The target is the 5-oxoprolinase subunit PxpB from Marivirga.

Target sequence: MMDIIEYGDSALLINFEQKIDLEINKLVNAYFKAINKLDYILYQIPAYCSLTVRYDKSKTSYHDLKSKIEEIEIDQLNLNEKSNLIEIPVCYDLSFGVDLESLSNELGLSINELVKLHTSQEYYVFMMGFLPGFPYLGKLPEKLKCKRKDTPRKRVDKGSVAIAGSQTGIYPINAPGGWQIIGRTPIEIFDASKEEGILLNMGDKVKFKSIGQEEYKELVQHGS

Starting minibinder sequence: SIYEEVLENMEGDYKDMEIVFKEYDDEWDKLSDEEKEFVKLNKEFNKIHKGDIKELQNLLANQ

Every structure and outcome here is a computed prediction, and none is a laboratory measurement.

The first step is p.Tyr24Asn, in helix 1 of the binder, where the tyrosine lies against target Lys154 and hydrogen bonds to its backbone. Predicted affinity falls, and the starting design remains the parent. Asparagine only grazes the lysine, and the salt bridges from binder Glu27 and Glu34 to target Lys154 and Arg155 disappear. The short amide probably cannot replace a ring that both covers the lysine and carries a hydroxyl to its backbone.

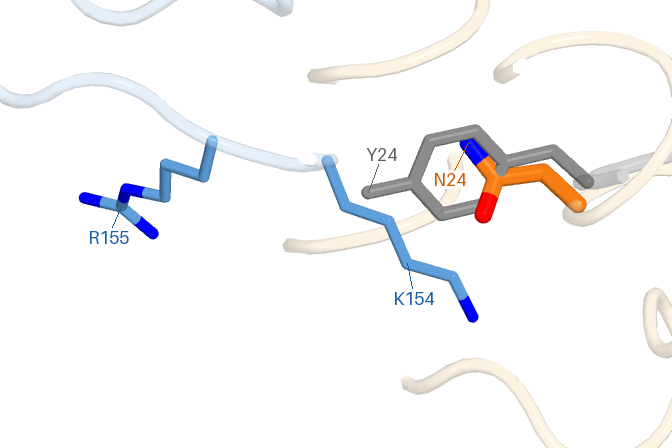
The p.Tyr24Asn site, with the old side chain in gray, the new one in orange and target Lys154 and Arg155 in blue. These views use one predicted model apiece and draw its polar contacts as dashes; the text goes by what most predictions agree on, which may be fewer bonds.

Earlier in the same helix, p.Met10Ile replaces a methionine that rests on target Met127 and Tyr136. Predicted affinity is essentially unchanged, so the parent stays. Isoleucine touches the same residues, which suggests that this hydrophobic patch accepts a branched side chain about as readily as a flexible one.

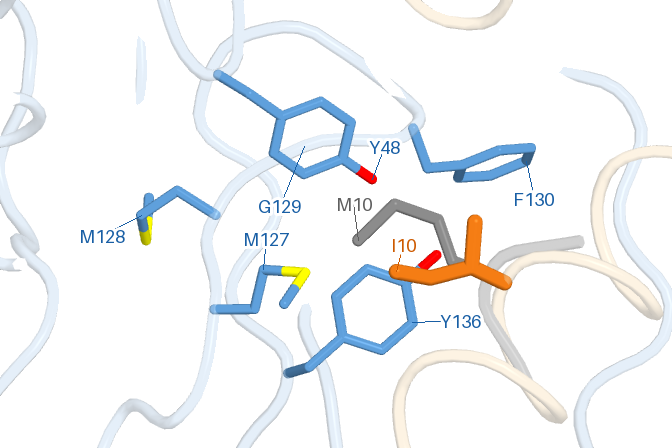
The p.Met10Ile site, with target residues including Met127, Phe130 and Tyr136.

Near the end of helix 2, p.Leu60Trp enlarges a side chain that contacts target Ile20. The variant is predicted to bind about as well as the parent and is not kept. Tryptophan still meets only that isoleucine, so its extra surface seems to go unused.

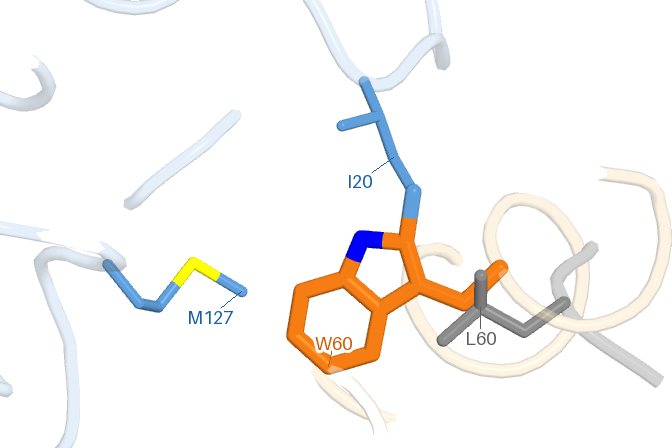
The p.Leu60Trp site beside target Ile20 and Met127.

The substitution p.Glu27Pro replaces a helix 1 glutamate that forms a salt bridge with target Lys154. This design is predicted to bind worse and is set aside. Proline makes no lasting contact with the target, and binder Tyr24 loses its hydrogen bond to the lysine's backbone. The missing charge may be responsible, but proline also tends to disturb helices, and this step cannot separate the two effects.

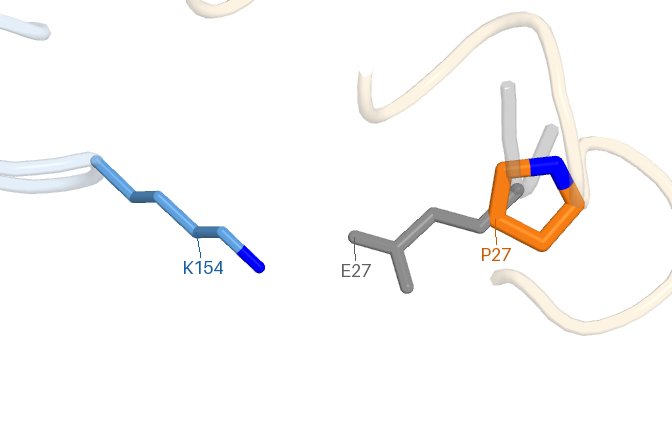
The p.Glu27Pro site with target Lys154.

In helix 2, p.Asn42His changes a residue that hydrogen bonds to the backbone of target Asn174 and lies against Ala175 and Pro176 in the same loop. Predicted affinity rises, and the variant becomes the parent. Histidine settles against target Ile45 and Pro132, while binder Phe38 gains contact with target Leu131. A flat ring that remains polar may suit these largely nonpolar surroundings better than a small amide does.

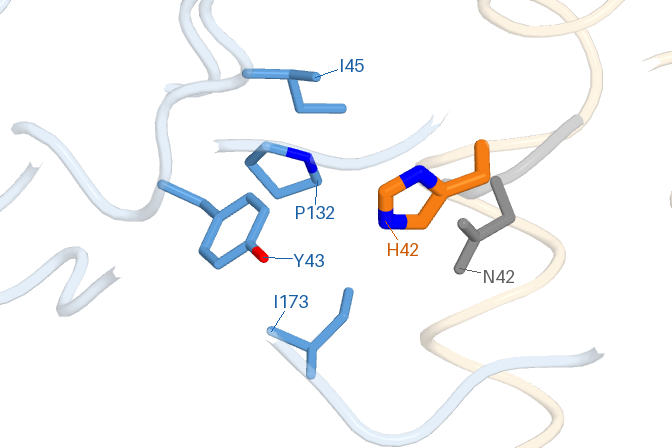
The p.Asn42His site, with the old binder laid onto the new pose, near target Tyr43, Ile45, Pro132 and Ile173.

With His42 carried forward, p.Glu34Gln removes the charge from a helix 2 residue that, in this parent, hydrogen bonds to target Asn174. Predicted affinity holds level, and the glutamate is retained. Glutamine finds no steady partner on the target, so the hydrogen bond appears to contribute little.

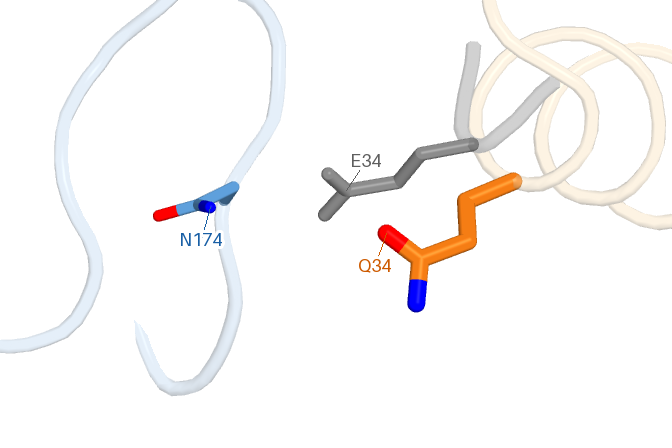
The p.Glu34Gln site with target Asn174.

One turn along, p.Glu37Asp shortens an acidic side chain that only brushes target Arg54. There is no appreciable change in predicted binding, and the parent stands. Aspartate has no persistent target contact, which fits a peripheral position with little to lose.

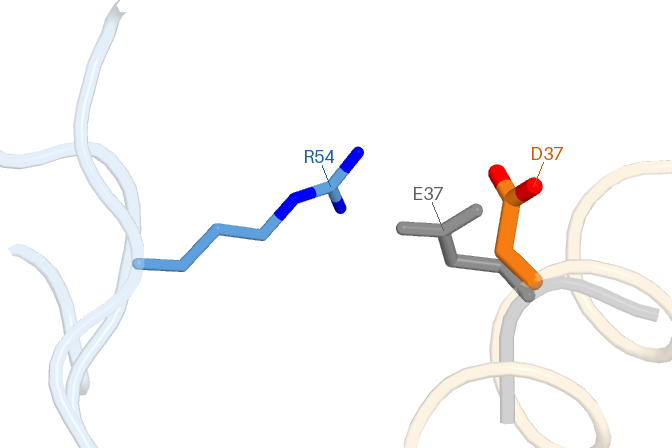
The p.Glu37Asp site with target Arg54.

The substitution p.Asp13Glu lengthens an acidic side chain in helix 1. The aspartate sits among target Phe130, Tyr136 and Trp179, hydrogen bonds to the latter two, and forms a salt bridge with target Arg148. The variant is predicted to bind better and takes over as the parent. Glutamate keeps the hydrogen bonds and the packing against Phe130 and Tyr136, but gives up the salt bridge and the packing against Trp179. The binder also shifts: its Glu5 gains a salt bridge with target Lys139 and a backbone hydrogen bond to target Gln167, and its Tyr3 trades target Ile20 for Tyr48. The added methylene may let the helix sit more favorably while the carboxylate stays bonded to the aromatic cluster.

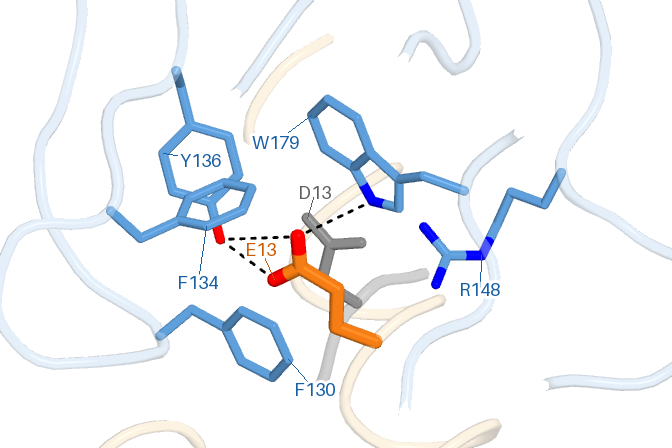
The p.Asp13Glu site among target Phe130, Phe134, Tyr136, Arg148 and Trp179.

On the parent carrying Glu13 and His42, p.Gly12Trp places an indole where a helix 1 glycine makes only glancing contact with target Arg148. Predicted affinity falls sharply, and the glycine stays. Tryptophan lies against the arginine, but the binder moves, losing the salt bridge from its Glu5 to target Lys139 and the hydrogen bond from its Asn9 to target Gln167. Making room for the ring probably displaces the helix from more valuable contacts.

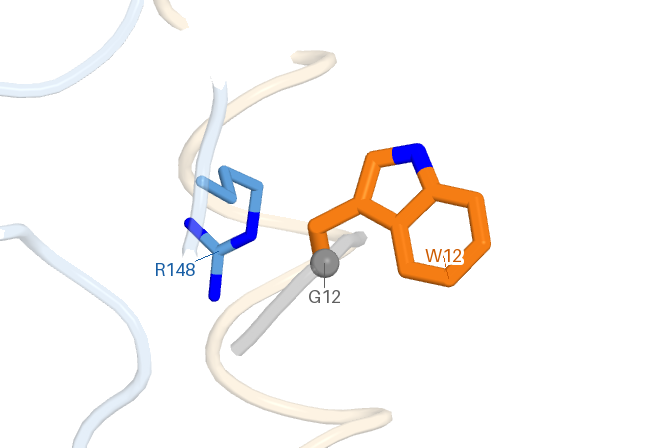
The p.Gly12Trp site with target Arg148.

A turn further on, p.Asp16Thr replaces an aspartate that pairs with the charge of target Arg148 and touches target Pro152. Predicted binding is much the same, and the substitution is not adopted. Threonine hydrogen bonds to the arginine, keeps the proline contact and reaches target Gly177. Binder Glu13 now forms a salt bridge with that arginine, while binder Asn9 loses its hydrogen bonds to it, so the gains and losses may roughly cancel.

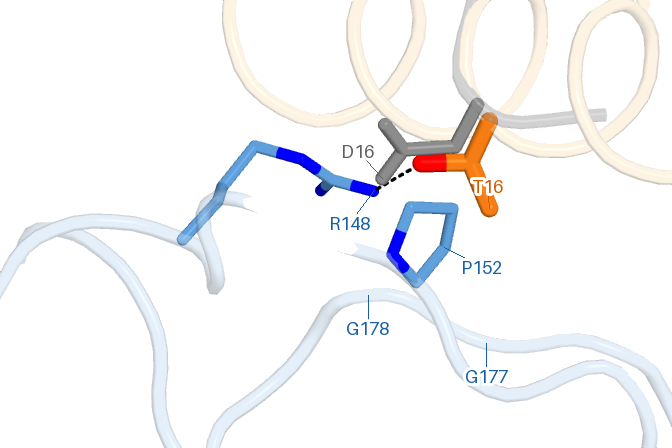
The p.Asp16Thr site beside target Arg148, Pro152, Gly177 and Gly178.

The next step, p.Glu5Leu, lies near the start of helix 1. The glutamate forms a salt bridge with target Lys139 and hydrogen bonds to target Ser166, while its backbone bonds to target Gln167. The variant is predicted to bind far worse and is discarded. It cannot be placed reliably on the target, so no new contacts can be described. Leucine offers neither a charge nor a side-chain hydrogen bond, and the likely inference is that these interactions help secure this end of the helix.

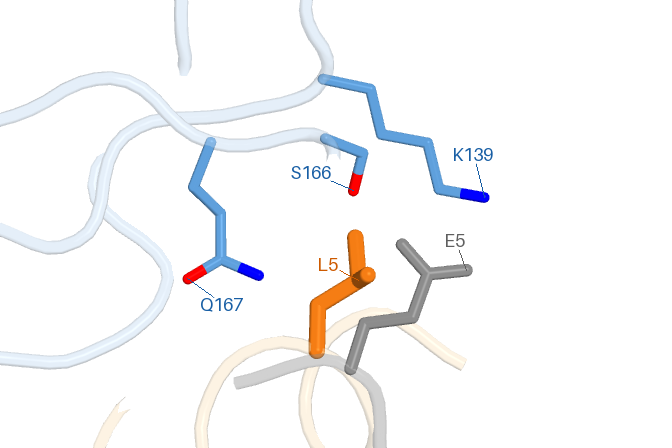
The p.Glu5Leu variant laid onto the parent's pose, with target Lys139, Ser166 and Gln167.

At the tip of that helix, p.Ile2Tyr replaces an isoleucine resting against target Phe126 and Lys139. Predicted affinity falls, leaving the parent in place. Tyrosine keeps those contacts, adds packing against target Gly138 and Gln167, and hydrogen bonds to target Ser166 and Gln167. However, the binder shifts, and its Glu5 loses both the salt bridge and the backbone hydrogen bond. The tyrosine may compete for the glutamate's partners, gaining local contacts at the expense of the wider interface.

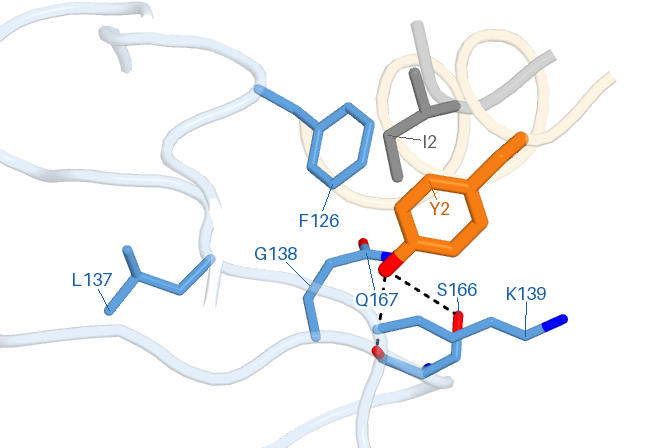
The p.Ile2Tyr site, with target residues including Phe126, Lys139, Ser166 and Gln167.

In helix 2, p.Leu59Thr exchanges a leucine nestled among target Gln18, Lys19, Ile20 and Cys49. A large fall in predicted affinity follows, and the leucine is kept. Threonine hydrogen bonds to the backbone of Gln18 and still touches Lys19, but no longer reaches Ile20 or Cys49. In the other helix, binder Glu5 loses its salt bridge and binder Glu13 its hydrogen bond to target Tyr136. The leucine's hydrophobic bulk seems to help seat the whole binder.

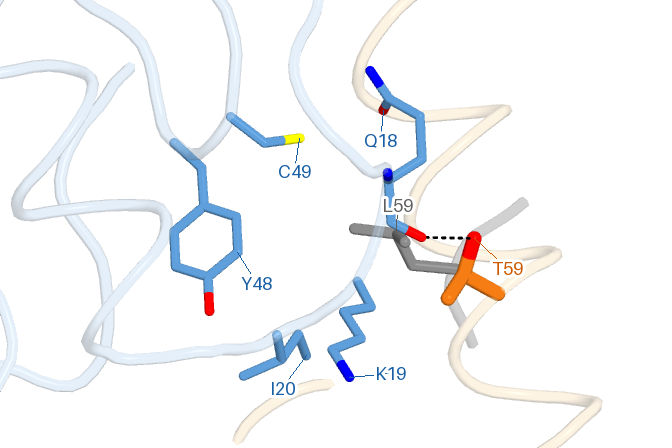
The p.Leu59Thr site among target Gln18, Lys19, Ile20, Tyr48 and Cys49.

The substitution p.Phe38Trp widens a helix 2 ring that covers target Asn174, Ala175 and Pro176. Variant and parent are predicted to bind about equally, so the parent continues. Tryptophan covers the same stretch of loop, which apparently accommodates either aromatic face.

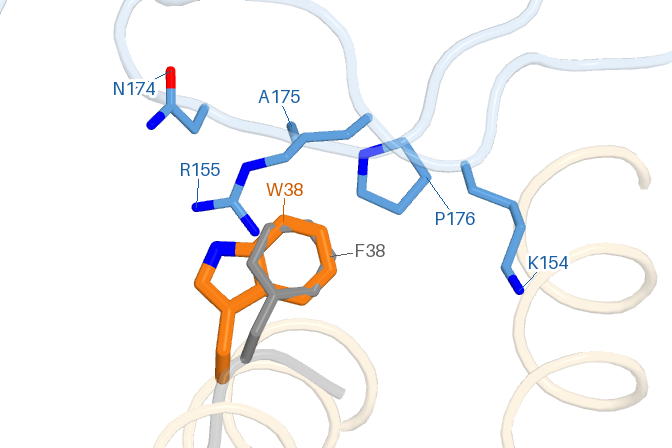
The p.Phe38Trp site, with target residues including Asn174, Ala175 and Pro176.

Back in helix 1, p.Glu13Phe replaces the glutamate that lies against target Phe130 and Tyr136 and hydrogen bonds to target Tyr136 and Trp179. Predicted affinity falls steeply, and the substitution is dropped. Phenylalanine contacts target Leu131 instead, the pose changes, and binder Glu5 loses its salt bridge. Although this part of the target is aromatic, its tyrosine hydroxyl and indole NH probably call for a hydrogen bond acceptor, which aspartate and glutamate supply and phenylalanine does not.

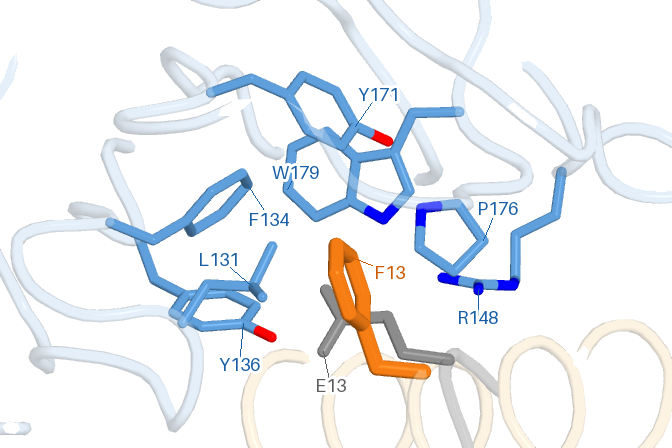
The p.Glu13Phe site, with target residues including Leu131, Tyr136, Arg148 and Trp179.

The best design overall carries p.Asn42His and p.Asp13Glu. It is predicted to bind far better than the starting design, and its interface is modelled with confidence.

Final binder sequence: SIYEEVLENMEGEYKDMEIVFKEYDDEWDKLSDEEKEFVKLHKEFNKIHKGDIKELQNLLANQ

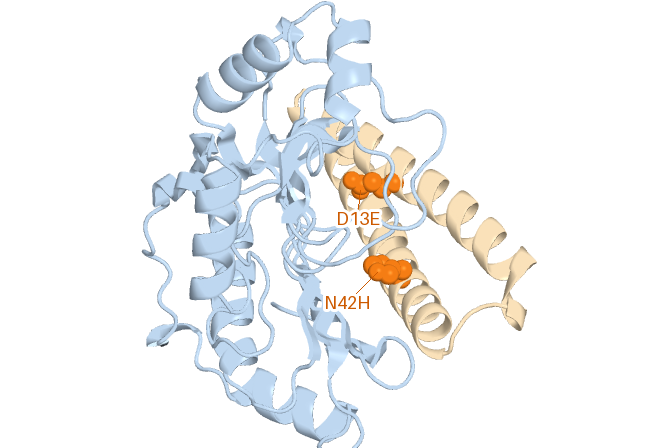
The whole final complex, with the target in pale blue, the binder in pale orange and the substituted side chains, Glu13 and His42, as orange spheres.

For this target, the predictions favor a binder whose first helix is held by well-placed acidic groups. At binder position 13, glutamate is preferred to aspartate, and strongly to phenylalanine, as the partner for target Tyr136 and Trp179. Position 5 favors glutamate facing target Lys139 and Ser166, and loss of that salt bridge accompanies several falls in predicted affinity. Nearby, the binder fares better with isoleucine than tyrosine at position 2, and far better with glycine than tryptophan at position 12. Further along, binder Tyr24 and Glu27 offer target Lys154 a ring, a hydrogen bond and an opposite charge.

On the second helix, the predictions favor histidine at position 42 and the hydrophobic bulk of leucine at position 59, against target Ile20 and Cys49. The histidine's partners vary with the pose: in the final design it touches target Ile173, Ala175 and Pro176 and hydrogen bonds to the backbone of target Asn174. Binder positions 10, 16, 34, 37, 38 and 60 each tolerate the substitution tried, without predicted gain. The changes to avoid are nonpolar replacements for the acids at positions 5 and 13, large rings at 2 and 12, short polar side chains at 24 and 59, and proline at 27.